# A nanobody against a MurR/RpiR family regulator

The surface covered by this nanobody was mostly helical, a patch of greasy side chains bordered by arginines and a short loop. It belonged to a MurR/RpiR family transcriptional regulator from Rhizobium, and the sequence may represent just one domain.

Target sequence: MTEAHAELTGRMLDADFWMRVRCRHDGCFAPLAKLAAEHPDVFAFESGLQIAKRCQTSQTTVVRFAHHLGFEGFSQMKRAFRLALRSRIRAIN

Starting nanobody: QVKLEESGGGSVQAGGSLRLSCAASGHILVLATMGWFRQVPGKEREGVARIDLLYDSTWYADSVRDRFTISQDNAKNTVYLQMNSLKLEDTAIYYCTLIQFYLGGPGSAREVWGQGTQVTVSS

This is the structural model for those sequences.
Amino acid sequence: MTEAHAELTGRMLDADFWMRVRCRHDGCFAPLAKLAAEHPDVFAFESGLQIAKRCQTSQTTVVRFAHHLGFEGFSQMKRAFRLALRSRIRAIN
Amino acid sequence: QVKLEESGGGSVQAGGSLRLSCAASGHILVLATMGWFRQVPGKEREGVARIDLLYDSTWYADSVRDRFTISQDNAKNTVYLQMNSLKLEDTAIYYCTLIQFYLGGPGSAREVWGQGTQVTVSS
């Protein structure tokens, strides 16, 4: 695991980061950032449609959220959450 | 295709004030830092002030600390440099900069520079 990869893993699970993202944005991304802060597992394991439904928004908005964070799309963002959670589980064990 | 639009430069007497503005347009990422560098012709550019747009934390060069204040208006993607108690030594071309970081990339920063605006302080 590279240093950049370790930084990404830590940031994906950093609730303060997500709450700052929530506070900066106009409202369409705020529910998504809140969900990421409180339930990163939902982003790791649920579909874009399920996430959109939880946040009362569209799948297009979920994709735009991923782009705004600097991911190529939802799939890359989802994999980042999965990797971060996997790394946390390995550290506990 | 991020663009920076600078304004607010000009001439002022020593002890006076100026306010520089820099508006960013295009696709702005969550992790971004904006600020100013300045350059006296024939000399190297030096950092003046920076602000982290997400965390709102600031940095200032020692030569401008307590005289200059950097701030942001996140609704307009605009940063401001309030320059008070200006000195002859503050005469320079001031360049707005934007540095963005991709969470999904290999860590490369995307760097954008404005055209520069002249600030001239006279006695």

Every structure here was a model, and every binding effect was computed from such models rather than measured. Numbering runs sequentially along each chain, not by an antibody scheme.

At the start, the binder's CDR1 lay against target Arg11, Phe17, Val21 and the stretch from His68 to Gly70. CDR2 faced Phe17 and the nearby arginines, while CDR3 reached Leu8, Leu69 through Phe71, and Gln76. Each variant was built on the best design so far, the current lead.

## 1. L54V and G104A

Following L54V and G104A, the complex showed impaired predicted binding. In CDR2, Leu54 had rested on target Phe17, Arg20 and Val21, and in CDR3, the Gly104 backbone had hydrogen-bonded to target Gly70 and Gln76. The variant could not be placed reliably, and neither swap could be blamed alone.

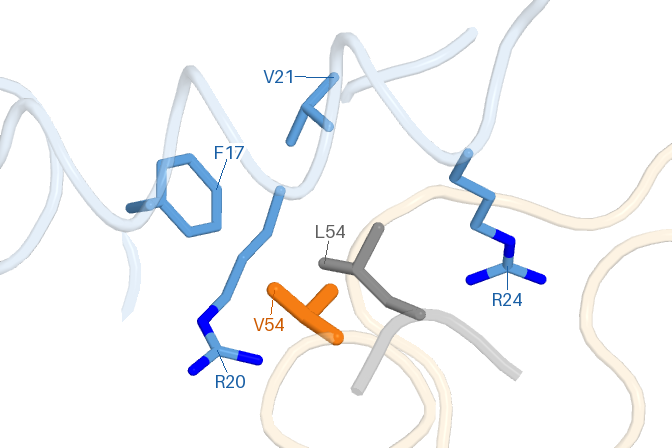
L54V beside target Phe17, Arg20, Val21 and Arg24, with the old side chain gray, the new one orange and the target's residues blue. These views use one predicted model apiece and draw its polar contacts as dashes; the text counts only contacts that most of the models share.

## 2. I28F and V30Y

Set against the current lead, the variant with I28F and V30Y was predicted to be inferior. Both CDR1 residues had made backbone hydrogen bonds to target His68, and Val30 had nestled among Phe17, Val21, His68 and Leu69. No trustworthy pose emerged, perhaps because two aromatic rings demanded too much room.

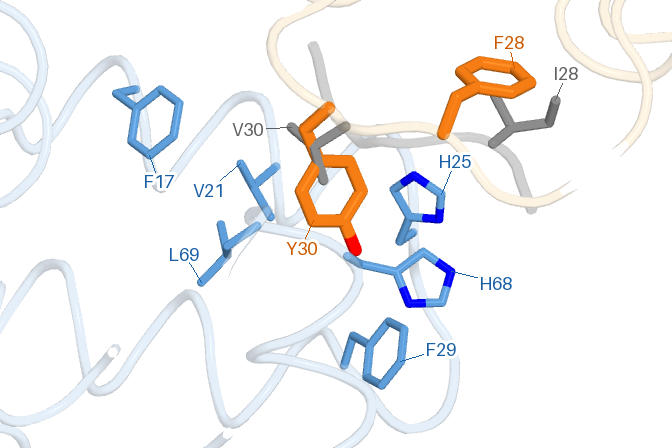
I28F and V30Y with target Phe17, Val21, His25, Phe29, His68 and Leu69.

## 3. L29S

For L29S, the computed verdict was a loss. Binder Leu29 had lain over target Gly70, and with serine the placement became uncertain. Glycine leaves the backbone exposed, and a leucine may cover it better than a small polar group can.

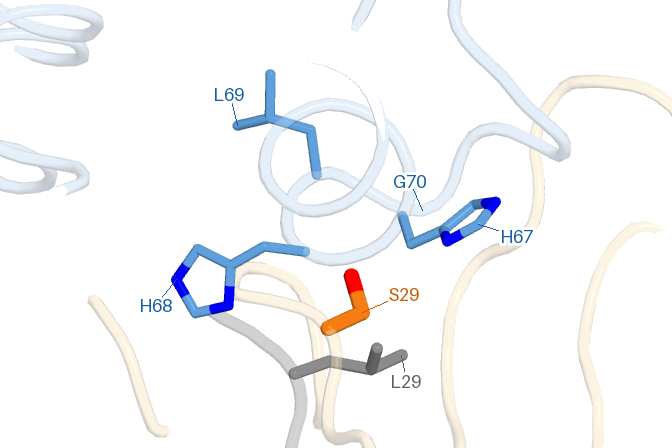
L29S near target His67, His68, Leu69 and Gly70.

## 4. I28S

After I28S, predicted binding was impaired, with no dependable pose. Binder Ile28 had held target His68 through its backbone, which serine could also offer. The contacts therefore did not explain the result.

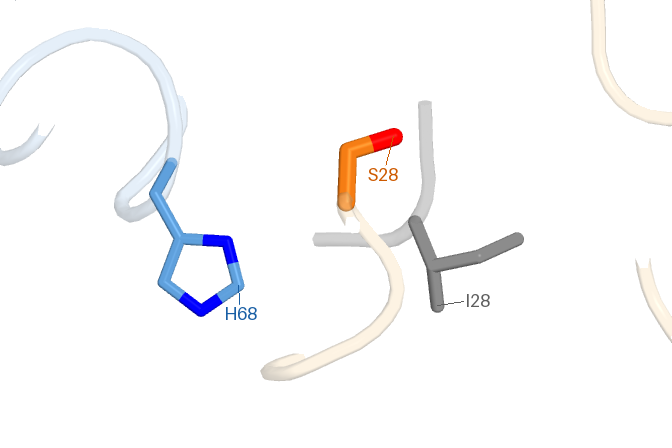
I28S, laid onto the earlier design's pose, beside target His68.

## 5. Y55F

Compared with the current lead, Y55F was expected to bind less well. Tyr55 in CDR2 had leaned on target Arg20 and hydrogen-bonded to Arg11. Phenylalanine lacks the hydroxyl, which may have mattered in this setting, though the modelled pose was too uncertain to tell.

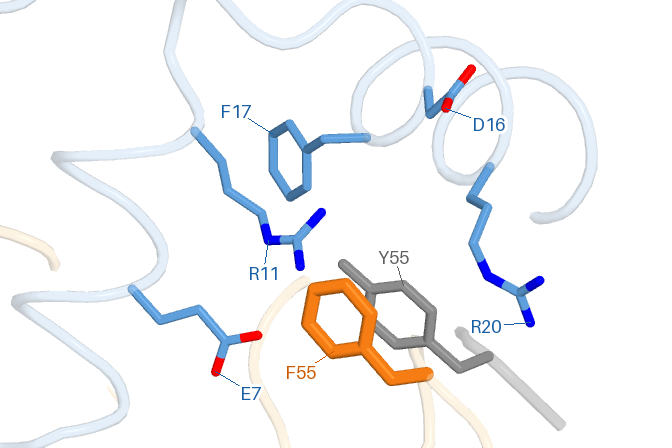
Y55F with target Glu7, Arg11, Asp16, Phe17 and Arg20.

## 6. T33D, Y102P and L103M

For T33D, Y102P and L103M together, the computed verdict was a large gain, and this variant became the current lead. In CDR3, Met103 kept leucine's contacts with target Leu8, Leu69 and Phe71, including the backbone bond to Leu69, and added Arg11 and Phe17. Its longer, flexible chain plausibly reached farther across the patch.

Pro102 sat on target Gly70 as tyrosine had, binder position 33 made no lasting contact either way, and Tyr55 lost its bond to target Arg11. This comparison could not divide the credit among the swaps.

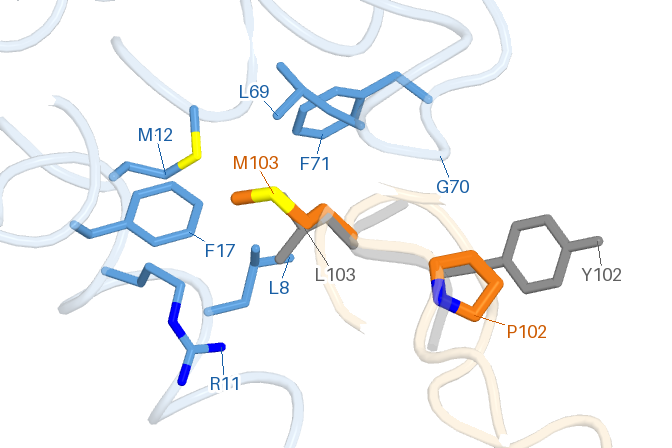
Y102P and L103M with target Leu8, Arg11, Met12, Phe17, Leu69, Gly70 and Phe71.

## 7. Y55W

Following Y55W, the complex showed improved predicted binding, and the swap was carried forward. Tyrosine had by then touched only target Arg20, whereas tryptophan covered Phe17 too. Arg20 also gained a hydrogen bond from the binder's Leu54 backbone and a salt bridge with Asp56. A broad indole suits both aromatic and arginine neighbours, and it may have settled the whole loop.

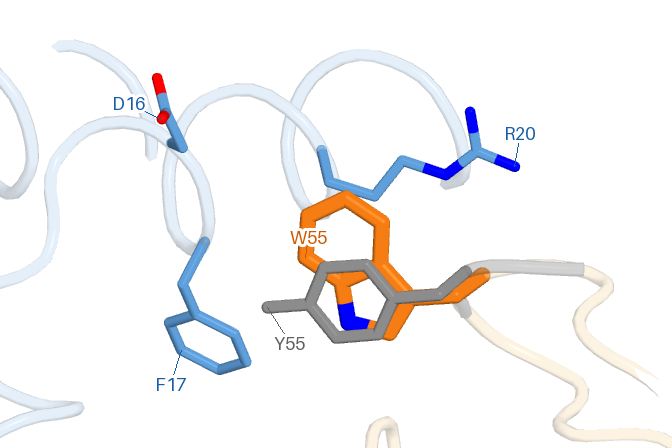
Y55W against target Asp16, Phe17 and Arg20.

## 8. W55F

Set against that new lead, W55F was predicted to be inferior. Phenylalanine still met target Phe17 and Arg20, but binder Met103 lost touch with target Arg11. An aromatic ring alone was apparently not enough, and tryptophan's extra area or polar NH may have helped.

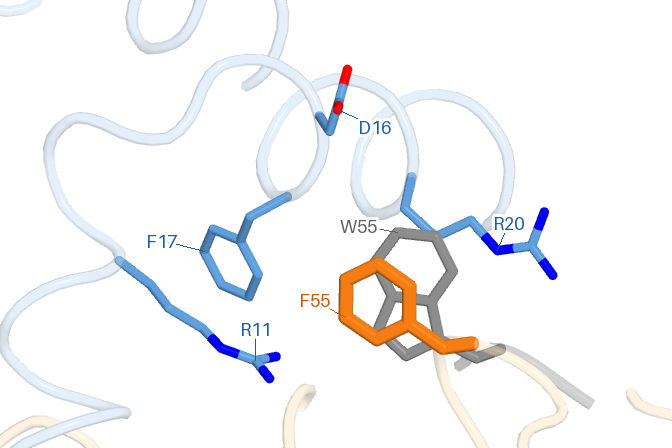
W55F with target Arg11, Asp16, Phe17 and Arg20.

## 9. L31F

For L31F, the computed verdict was a large loss. Leu31 in CDR1 had fitted against target Arg11 and Phe17, and with phenylalanine no convincing pose remained. That space was probably too tight for a rigid ring.

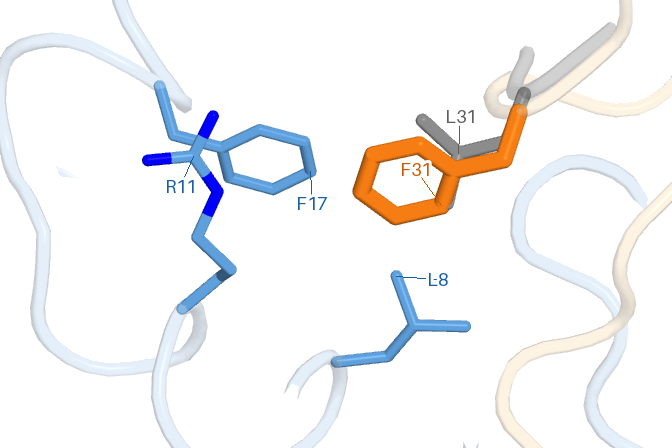
L31F near target Leu8, Arg11 and Phe17.

## 10. L54M

With L54M, the complex showed weaker predicted binding. In the current lead, Leu54 touched target Phe17, Arg20, Val21 and Arg24, and its backbone hydrogen-bonded to both arginines. Methionine gave up both links to Arg24, although binder Leu53 picked up a backbone bond there. Leucine's compact, branched shape seemed the better fit.

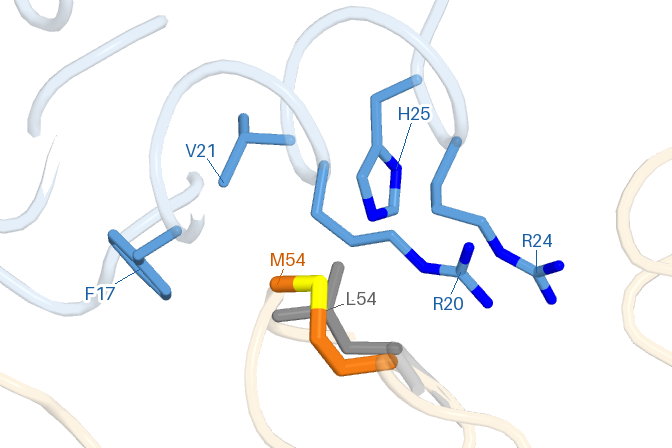
L54M with target Phe17, Arg20, Val21, Arg24 and His25.

## 11. L54F

The L54F variant was likewise expected to bind less well than the current lead. Phenylalanine kept leucine's packing partners, but the backbone bond to target Arg24 again passed to binder Leu53, and binder Val30 came off target Val21. The ring may have nudged its neighbours out of place.

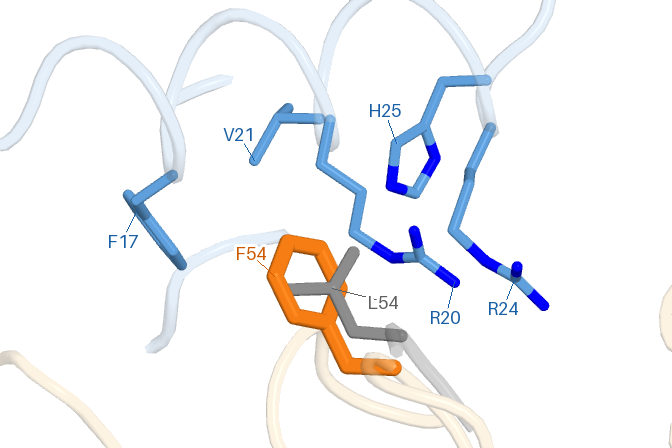
L54F with target Phe17, Arg20, Val21, Arg24 and His25.

## 12. L29E and D56S

For L29E with D56S, the computed verdict was a large loss, and the pose was unresolved. One swap put a charge where leucine had covered target Gly70. The other removed the carboxylate that paired with target Arg20 and Arg24. Either could have been costly.

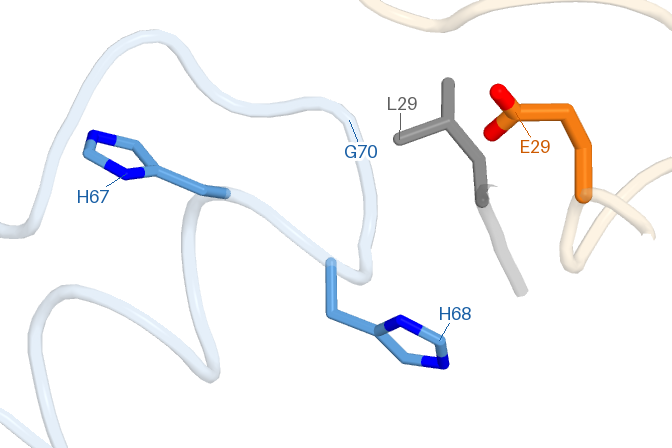
L29E near target His67, His68 and Gly70.

## 13. L31I and L54R

Following L31I and L54R, predicted binding was severely impaired. The two binder leucines had shared target Phe17, with Leu31 also on Arg11 and Leu54 on Arg20, Val21 and Arg24. One position changed its branching and the other gained a charge, but no reliable pose showed what each did.

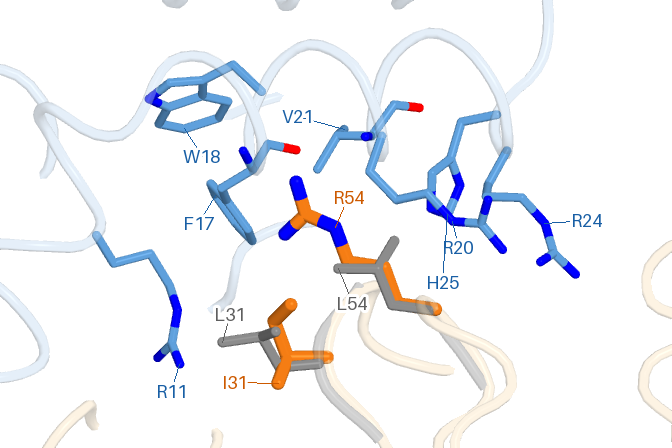
L31I and L54R, laid onto the earlier design's pose, with target Arg11, Phe17, Trp18, Arg20, Val21, Arg24 and His25.

## 14. G104L

Set against the current lead, G104L was predicted to be far inferior. Leucine made new contact with target Phe71 and packed against Gln76, but glycine's backbone bonds to Gly70 and Gln76 disappeared. Having no side chain probably let CDR3 approach closely enough to form them.

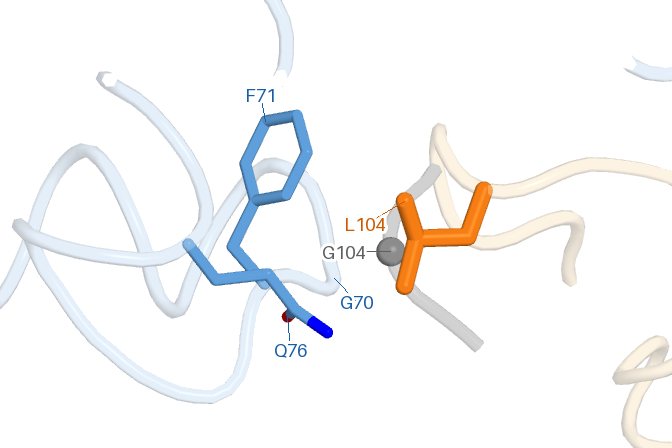
G104L with target Gly70, Phe71 and Gln76.

## 15. L54R

For L54R alone, the computed verdict was a large loss, with no credible placement. Arginine brought a positive charge to where leucine had sat against target Arg20 and Arg24, so repulsion was a likely cause. This swap could account for the result in variant 13, leaving L31I unjudged.

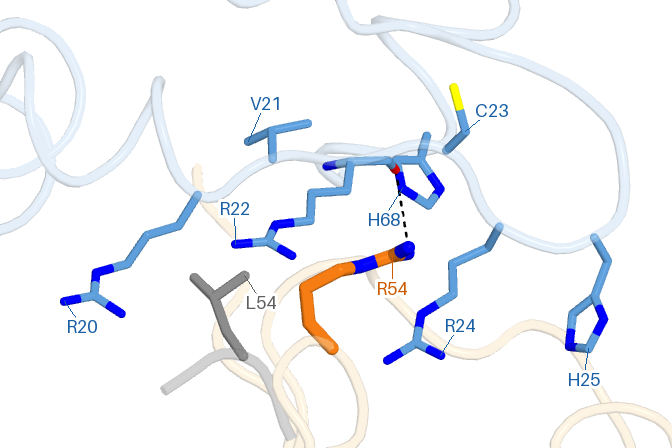
L54R with target Arg20, Val21, Arg22, Cys23, Arg24, His25 and His68.

## 16. M103L

After the reversion M103L, the complex showed impaired predicted binding. Leucine kept target Leu8, Phe17, Leu69 and Phe71, along with the backbone bond, but fell short of Arg11. This isolated a benefit of methionine, probably its reach, without showing that it supplied the whole gain in variant 6.

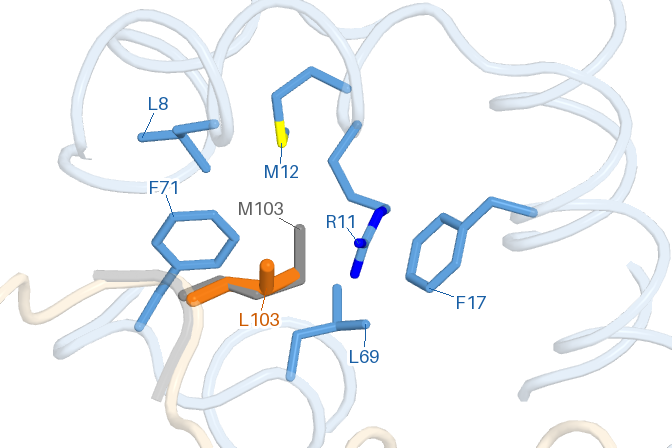
M103L with target Leu8, Arg11, Met12, Phe17, Leu69 and Phe71.

## 17. L53E

Beside the current lead, L53E was expected to bind far less well. Binder Leu53 had only grazed target Arg24, yet glutamate left the pose in doubt. The contacts offered no explanation, although leucine may have supported the shape of CDR2.

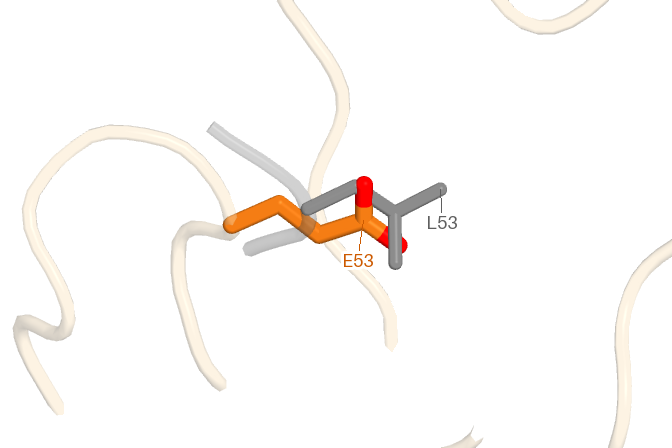
L53E, with no target residue close enough to be drawn.

## 18. Q100E and G105L

For Q100E with G105L, the computed verdict was a gain, and both CDR3 swaps were kept. Position 100 had no persistent target contact before or after, and position 105 only brushed target Gly70. Elsewhere, binder Pro106 settled onto target Ala4 and His5, and framework Asn74 hydrogen-bonded to the backbone of target Arg24. The benefit looked indirect, perhaps a reshaped loop, and could not be assigned to either swap.

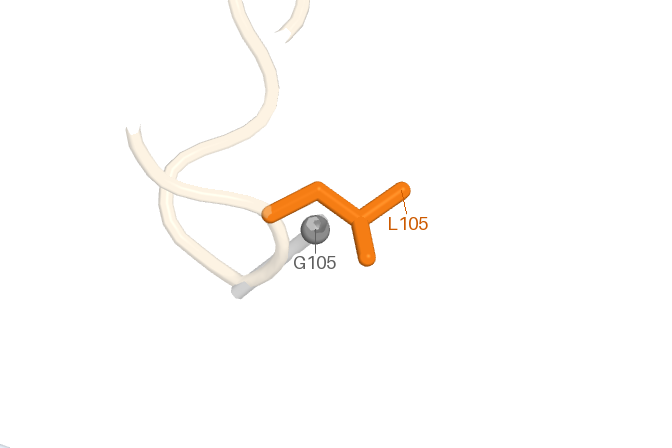
G105L, with no target residue close enough to be drawn.

## What this target wanted from a binder

Variant 18 was the best overall, with a confidently modelled interface and far better predicted binding than the start. It carried T33D, Y55W, Q100E, Y102P, L103M and G105L.

Final nanobody: QVKLEESGGGSVQAGGSLRLSCAASGHILVLADMGWFRQVPGKEREGVARIDLLWDSTWYADSVRDRFTISQDNAKNTVYLQMNSLKLEDTAIYYCTLIEFPMGLPGSAREVWGQGTQVTVSS

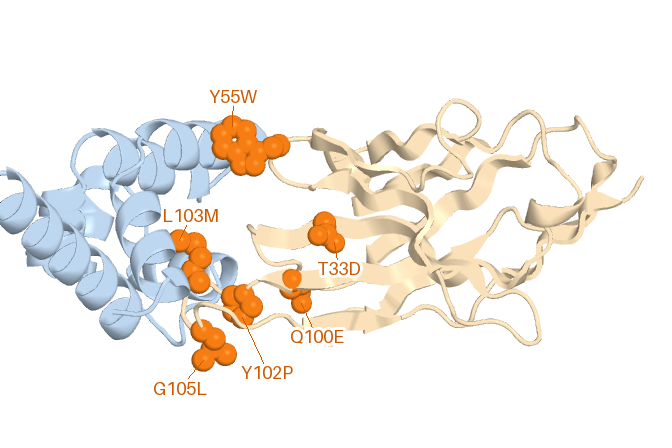
The whole final complex, with the target pale blue, the binder pale orange and the side chains that differ from the start as orange spheres.

The predictions favored a closely fitted hydrophobic cluster around target Phe17, made of binder Val30, Leu31, Leu54, Trp55 and Met103. Leucine was preferred at 31 and 54, a broad indole at 55, and a long, flexible chain at 103. Beside them, Asp56 supplied a negative charge for target Arg20 and Arg24, though it was never tested alone.

Along target His68 to Gly70, the favored designs kept backbone hydrogen bonds from binder Ile28, Val30, Met103 and Gly104, with Leu29 and Pro102 covering Gly70. Pro106 extended the final footprint to target Ala4, His5 and Leu8.

The predictions argued against a positive charge at binder position 54, phenylalanine at 31, 54 or 55, and bulk at 104. They also disfavored trading Ile28, Leu29 or Leu53 for the polar residues tried, even where the side chain did little at the interface.